The starting design was an antibody Fv directed at a type 11 methyltransferase from Bifidobacterium pseudolongum, or possibly one domain of it.

Target: MGKDKQTLLLETLRVLKKGGTFAIHDIMSKARYGDMNAFVSKLKAMGYEDVQLIDTTDGKFMSRKEAVLLGLCGSTLLIGKK

Starting design: VH: QVQLQESGPGLVKPSETLSLTCTVSGGSISTSDYMWGWIRQPPGKGLEWIGSIFFGIVTFYNPSLKSRVTISVDTSKNQFSLKMNSMTAADTAVYYCARIKLFEIGGIYLIGDGSIDYWGQGTLVTVSS VL: QSALTQPPSVSGAPGQRVAISCTGSSAINFDDHDVHWYQQLPRTAPKLLIYGNDKRASGVPDRFSGSQSGTSASLVITGLQPEDEADYFCQSYDSSLRARVFGTGTKVTVL

Folding the sequences together gives this model.
Amino acid sequence: MGKDKQTLLLETLRVLKKGGTFAIHDIMSKARYGDMNAFVSKLKAMGYEDVQLIDTTDGKFMSRKEAVLLGLCGSTLLIGKK
Amino acid sequence: QVQLQESGPGLVKPSETLSLTCTVSGGSISTSDYMWGWIRQPPGKGLEWIGSIFFGIVTFYNPSLKSRVTISVDTSKNQFSLKMNSMTAADTAVYYCARIKLFEIGGIYLIGDGSIDYWGQGTLVTVSS
Amino acid sequence: QSALTQPPSVSGAPGQRVAISCTGSSAINFDDHDVHWYQQLPRTAPKLLIYGNDKRASGVPDRFSGSQSGTSASLVITGLQPEDEADYFCQSYDSSLRARVFGTGTKVTVL
């Protein structure tokens, strides 16, 4: 299951225009998405620039309590440039 | 209906920090469909993008201004803010806050292609001793 | 900084057609990034007129249309009316600067 989501992300990113800045927001738990740190490394090796994986529940945008209340624990932002 | 309103001082002394706040009403700032940004316009001149913030965390700044600019969000007040250090006379302008509508394909937001679908009224900031 | 170049002014009589060009430098390609257009009436904030190259924002009359090809984009106003007298700005994205960029602006005068 996690590798199916990574594969879908790769295919969607492949058809994007070059130079575009992209963002994906989802619950990116290991069960849902697999190893996203390894995925970031893979994207960098493929030539994607400025790739970052950002926890959106660390209190800057949404507190941990808010994340639990909304069912958003593990909410993550993947950003980069093609 | 979303409305954006700038607030802050209209006069800033040279070398001081400008601090502006944009209050958003009629909609939530806490969405993934939008970025929130600042644009300025020197009197009688064109528009310059200052920077934008996505999800209250990820910032994008005009490279010519990046060293002096900070954009932040206060979700509890439904506001976002601009701080610009080391102001000079060249920074005299009308400052607009803005909402940027993002385009999405397959759960992926294209941050560079969004349009500014709402603008604040603008606030004149004069830098003078 | 890369600029989108527009003519400083265009003019036309009521009912006529005017066109405003927006030309990108070598760093800006409208095949890669959308062009948006804003109308700024005197002493007011800009408002979105055309987005995604050719789509009219809500409430914008169909006499406004947009198009693009390569490094050039165009805003066309047909059936020009007195209330169309304003400044018009194109906007796109410079991927080398990673920055949103505005055109130099065009004043439309209705004769």

Numbering runs sequentially along each chain, and binder residues are marked heavy or light. Heavy CDR-H3 lay along a target strand, where heavy Y109 and I111 made backbone hydrogen bonds with target A23 and T21. CDR-H2 covered a hydrophobic patch that included target F61, L77 and I79, and the light chain met the loop around target K17 and the region near K81. All structures and binding changes here came from a computational model, not from measurement. Each design was made from, and compared with, the best so far, called the incumbent.

Design 1 was heavy I108->W + light Y93->L. The isoleucine had nestled among target T12, L13, L16, F22 and I24, while the tyrosine only grazed target G19 and T21. The design ranked lower, and the model could not place it reliably. Tryptophan may have been too bulky for the pocket, though the light edit could have contributed.

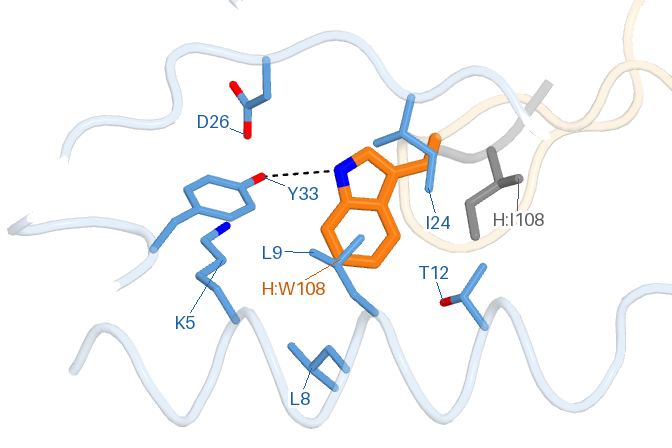
Heavy I108->W near target L9, T12 and I24, with the old side chain gray, the new one orange and target residues blue. The close-ups each come from a single predicted structure, whose polar contacts are dashed; the text counts only contacts that most of the models share.

Design 2 combined heavy F54->Y + heavy L110->D. The phenylalanine had rested on target A23 and L77, the leucine on target L16. Computed binding went up, making this the incumbent. Tyrosine kept the ring's contacts, aspartate only brushed target G20 and T21, and light R98 lost its salt bridge to target E49. These contacts did not explain the gain.

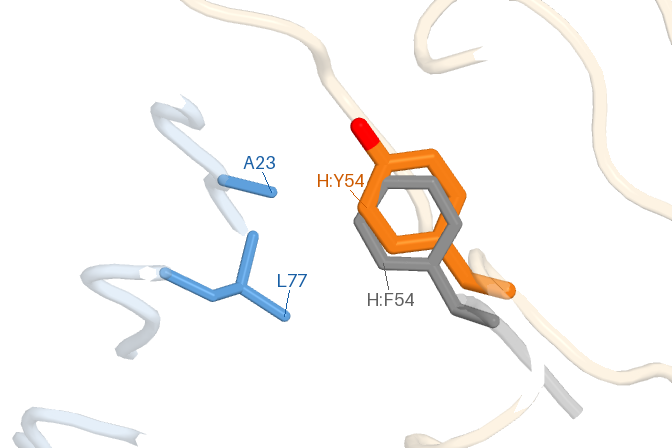
Heavy F54->Y with target A23 and L77.

In design 3, heavy I105->L + heavy Y109->K replaced an isoleucine that skimmed target T12 and V15 and a tyrosine whose backbone paired with target A23. The edits were predicted to be tolerated, with little change, and the incumbent stayed. Leucine packed against T12 and lysine kept the backbone bond, which needs no particular side chain.

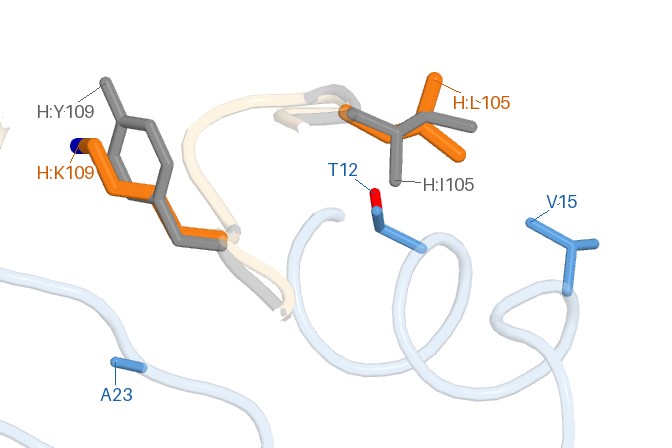
Heavy Y109->K + heavy I105->L with target T12, V15 and A23.

Design 4 carried heavy G106->W + heavy D110->N. The glycine had lightly touched target T12, and the aspartate target G20 and T21. It was predicted to bind more weakly and was dropped. Tryptophan leaned on T12, and asparagine sat much as aspartate had. Losing either glycine's backbone freedom or the negative charge might have been the cost.

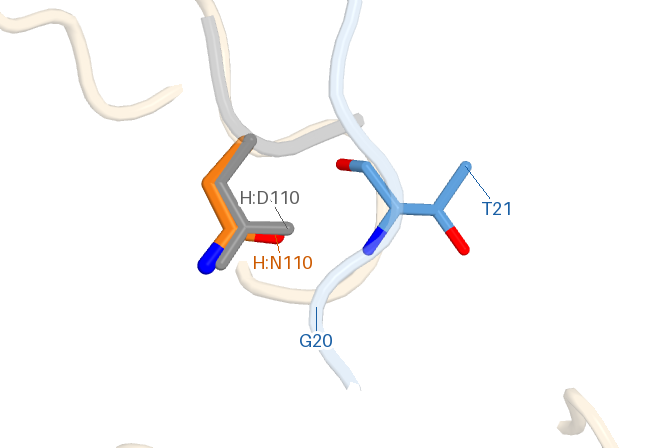
Heavy D110->N with target G20 and T21.

Design 5 made one edit, heavy F55->I, where the ring had lain against target H25, T56 and F61. It ranked higher and became the incumbent. Isoleucine held H25 and F61 and reached target L77, while heavy D110 gained a hydrogen bond to the target T21 backbone. The smaller, branched side chain probably fitted this patch better and let neighbouring loops settle.

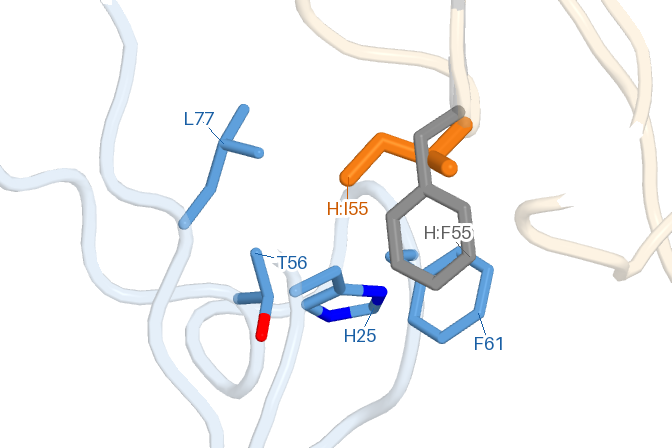
Heavy F55->I with target H25, T56, F61 and L77.

Design 6, light R98->S, removed an arginine that formed a salt bridge with target D50 but lay near the like charge of target K81. Computed binding scarcely moved, and the incumbent remained. Serine barely reached K81, and heavy D110 lost its hydrogen bond. Lost attraction and relieved repulsion may have cancelled.

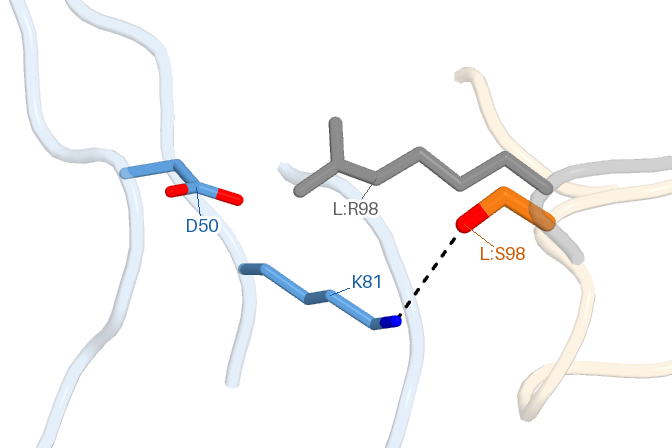
Light R98->S with target D50 and K81.

Design 7 paired heavy Y109->L + light D32->Q. The tyrosine had bonded through its backbone to target A23, and the aspartate had grazed target K17 and K18. By the model, this design was less likely to bind, and it was set aside. The A23 bond survived and glutamine bonded to the K18 backbone, but heavy D110 lost its bond to target T21. Removing a negative charge beside two lysines plausibly hurt as well.

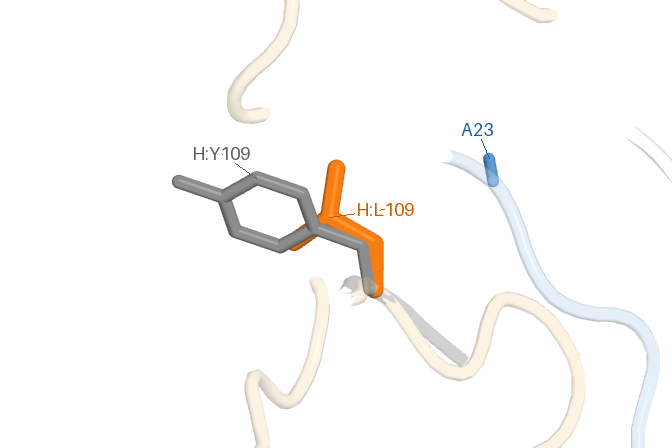
Heavy Y109->L with target A23.

Design 8 joined heavy D110->G + light H33->F + light S95->G. The aspartate had bonded to the target T21 backbone, the histidine had skirted target K18 to G20, and the serine had touched target G19 and made a backbone bond to K81. The set was predicted to be damaging and was not kept. Phenylalanine packed on G20 and the K81 bond persisted, but the T21 bond vanished and heavy I108 left target F22. The aspartate may have been steadying CDR-H3.

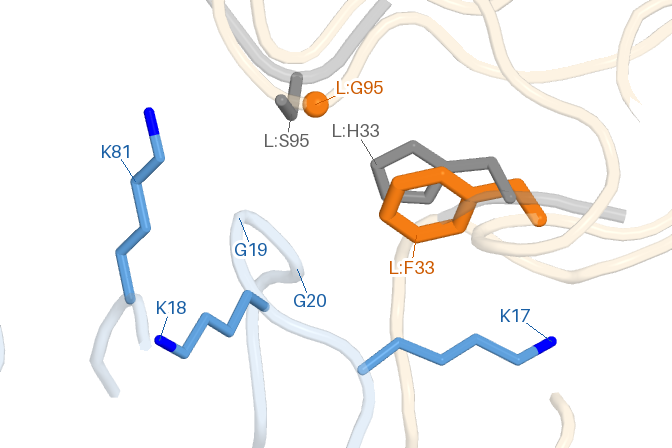
Light H33->F + light S95->G with target K17 to G20 and K81.

Design 9 took light H33->F alone, replacing the histidine that hovered by target K18, G19 and G20. It ranked level with the incumbent, which stayed. The ring lay on both glycines to no evident benefit, suggesting that design 8 had suffered from its other edits.

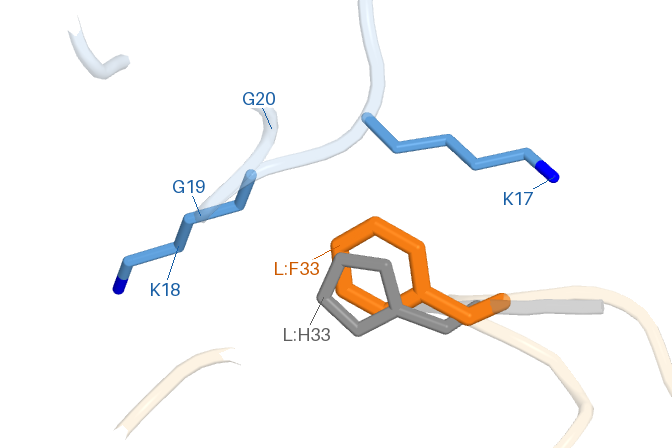
Light H33->F with target K17, K18, G19 and G20.

Design 10, heavy I57->G, removed a side chain that packed against target I54, T56 and K60. Computed binding fell steeply, and the design was discarded. Glycine hardly touched target F61. Heavy framework residues V73 and T75 moved onto F61, but CDR-H3 lost several contacts. The shifted arrangement apparently could not repay the lost packing.

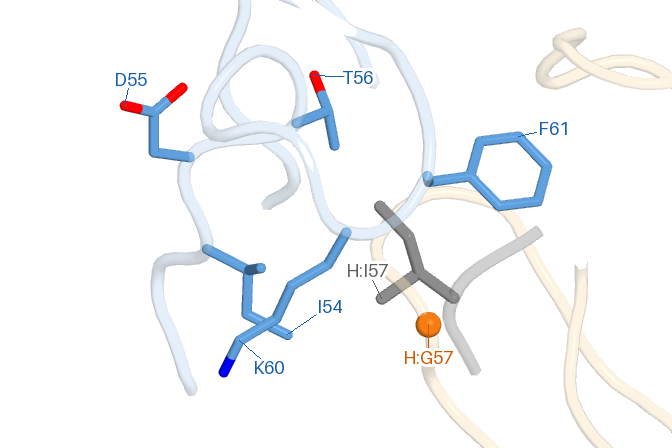
Heavy I57->G with target I54, T56, K60 and F61.

Design 11 was heavy I55->V + heavy I108->T. The first isoleucine had contacted target H25, F61 and L77, and the second target L9, T12, L13, F22 and I24. It ranked far lower and yielded no dependable structure of the complex. Both edits shrank hydrophobic contacts, and a polar threonine seemed especially ill suited to its greasy pocket, although neither was tested alone.

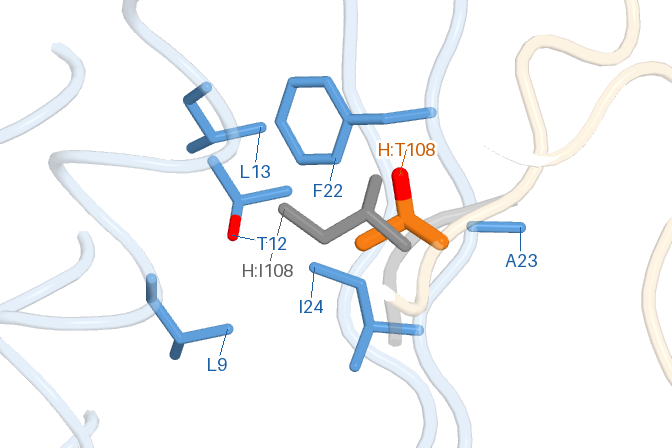
Heavy I108->T with target L9, T12, L13, F22 and I24.

Design 12 brought together heavy S30->I + heavy I57->G + light H33->F. The serine had just reached target F61, the isoleucine had packed on target I54, T56 and K60, and the histidine had skirted target K18 to G20. It was predicted to bind more tightly and became the incumbent. Heavy I30 packed against target M62, E66 and L70, heavy V73 and T75 again met F61, and light F33 lay on target K17 and G20. Since the glycine alone had been damaging and the phenylalanine neutral, heavy I30 probably made the difference, perhaps by anchoring the shifted arrangement. An edit's value could thus depend on its companions.

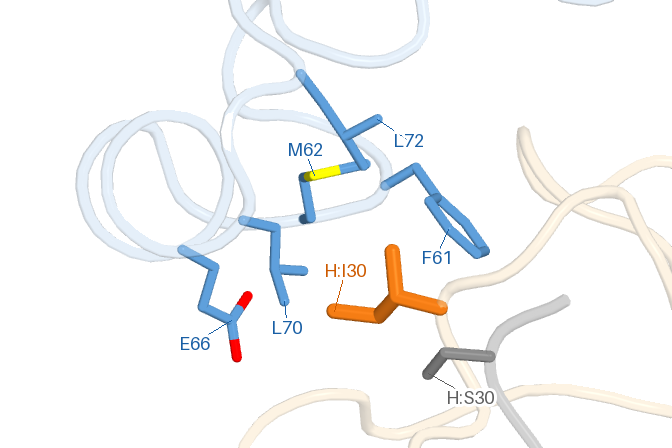
Heavy S30->I with target F61, M62, E66 and L70.

Design 13 comprised heavy I30->V + heavy Y109->I + light D32->F. The old residues had supplied, respectively, packing on target M62, E66 and L70, the backbone bond to target A23, and a salt bridge to target K17. It was predicted to bind much more weakly, so the incumbent stood. Valine touched target F61, M62 and L70 but missed E66, the A23 bond held, and phenylalanine contacted K17 without pairing its charge. Shorter reach and the lost salt bridge could both have mattered.

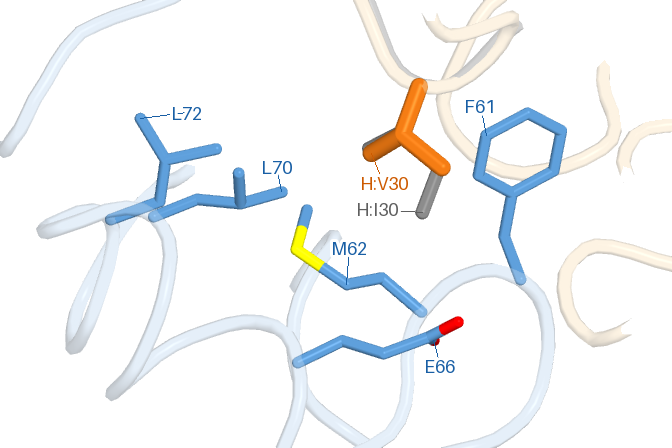
Heavy I30->V with target F61, M62, E66 and L70.

Design 14 introduced heavy I30->F + heavy G106->K + heavy D110->L. The isoleucine had rested on target M62, E66 and L70, the glycine backbone had bonded to target T12, and the aspartate had touched target L16 and bonded to the T21 backbone. Computed binding dropped sharply, and the edits were rejected. Phenylalanine left E66 and L70 for target H25, T56, F61 and L72, keeping M62. Both CDR-H3 hydrogen bonds disappeared, and broader packing apparently did not compensate.

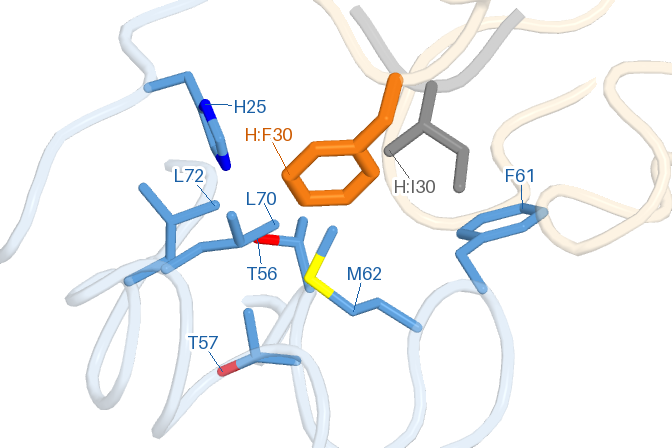
Heavy I30->F with target H25, T56, F61, M62 and L72.

Design 15 was light D34->P + light S95->G. The aspartate had made no lasting target contact, and the serine had only brushed target K18 and G19. The pair was predicted to be advantageous and became the incumbent. Neither new residue added contact, but light R98 gained a hydrogen bond to the target G20 backbone. Any benefit was probably indirect, through loop shape.

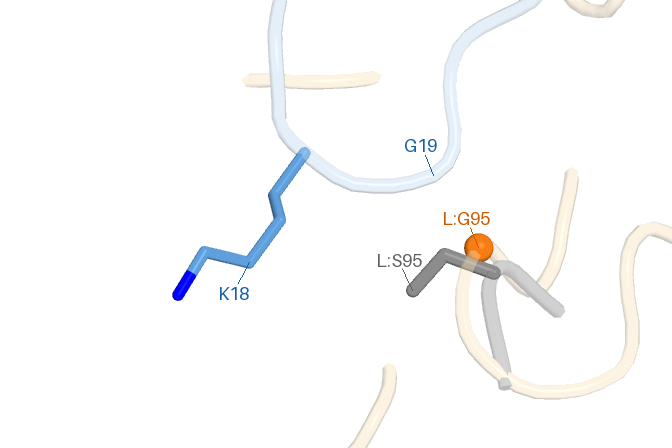
Light S95->G with target K18 and G19.

Design 15 was the best overall and ranked far higher than the start, with a confidently predicted interface. It carried heavy S30->I + F54->Y + F55->I + I57->G + L110->D and light H33->F + D34->P + S95->G.

Final design: VH: QVQLQESGPGLVKPSETLSLTCTVSGGSIITSDYMWGWIRQPPGKGLEWIGSIYIGGVTFYNPSLKSRVTISVDTSKNQFSLKMNSMTAADTAVYYCARIKLFEIGGIYDIGDGSIDYWGQGTLVTVSS VL: QSALTQPPSVSGAPGQRVAISCTGSSAINFDDFPVHWYQQLPRTAPKLLIYGNDKRASGVPDRFSGSQSGTSASLVITGLQPEDEADYFCQSYDGSLRARVFGTGTKVTVL

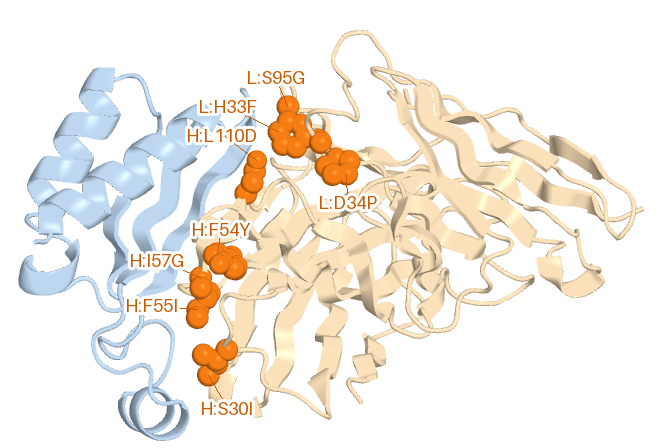
The final complex, with the target pale blue, the binder pale orange and side chains that differ from the start as orange spheres.

For this target, the predictions favored backbone pairing from heavy 109 and 111 to target A23 and T21, flanked by well-fitted hydrophobic side chains. These were isoleucine at heavy 108 in the pocket around target L13, F22 and I24, at heavy 55 against target H25 and F61, and at heavy 30 against target M62 and L70, with an aromatic ring at heavy 54 over target A23 and L77. The best design also kept glycine at heavy 106, aspartate at heavy 110 for the T21 backbone, and aspartate at light 32 for target K17. The predictions argued against removing the heavy 57 side chain without new packing elsewhere. Designs that enlarged or shrank heavy I30 or I108, or replaced that glycine or either aspartate, also ranked lower, although those edits always came with others.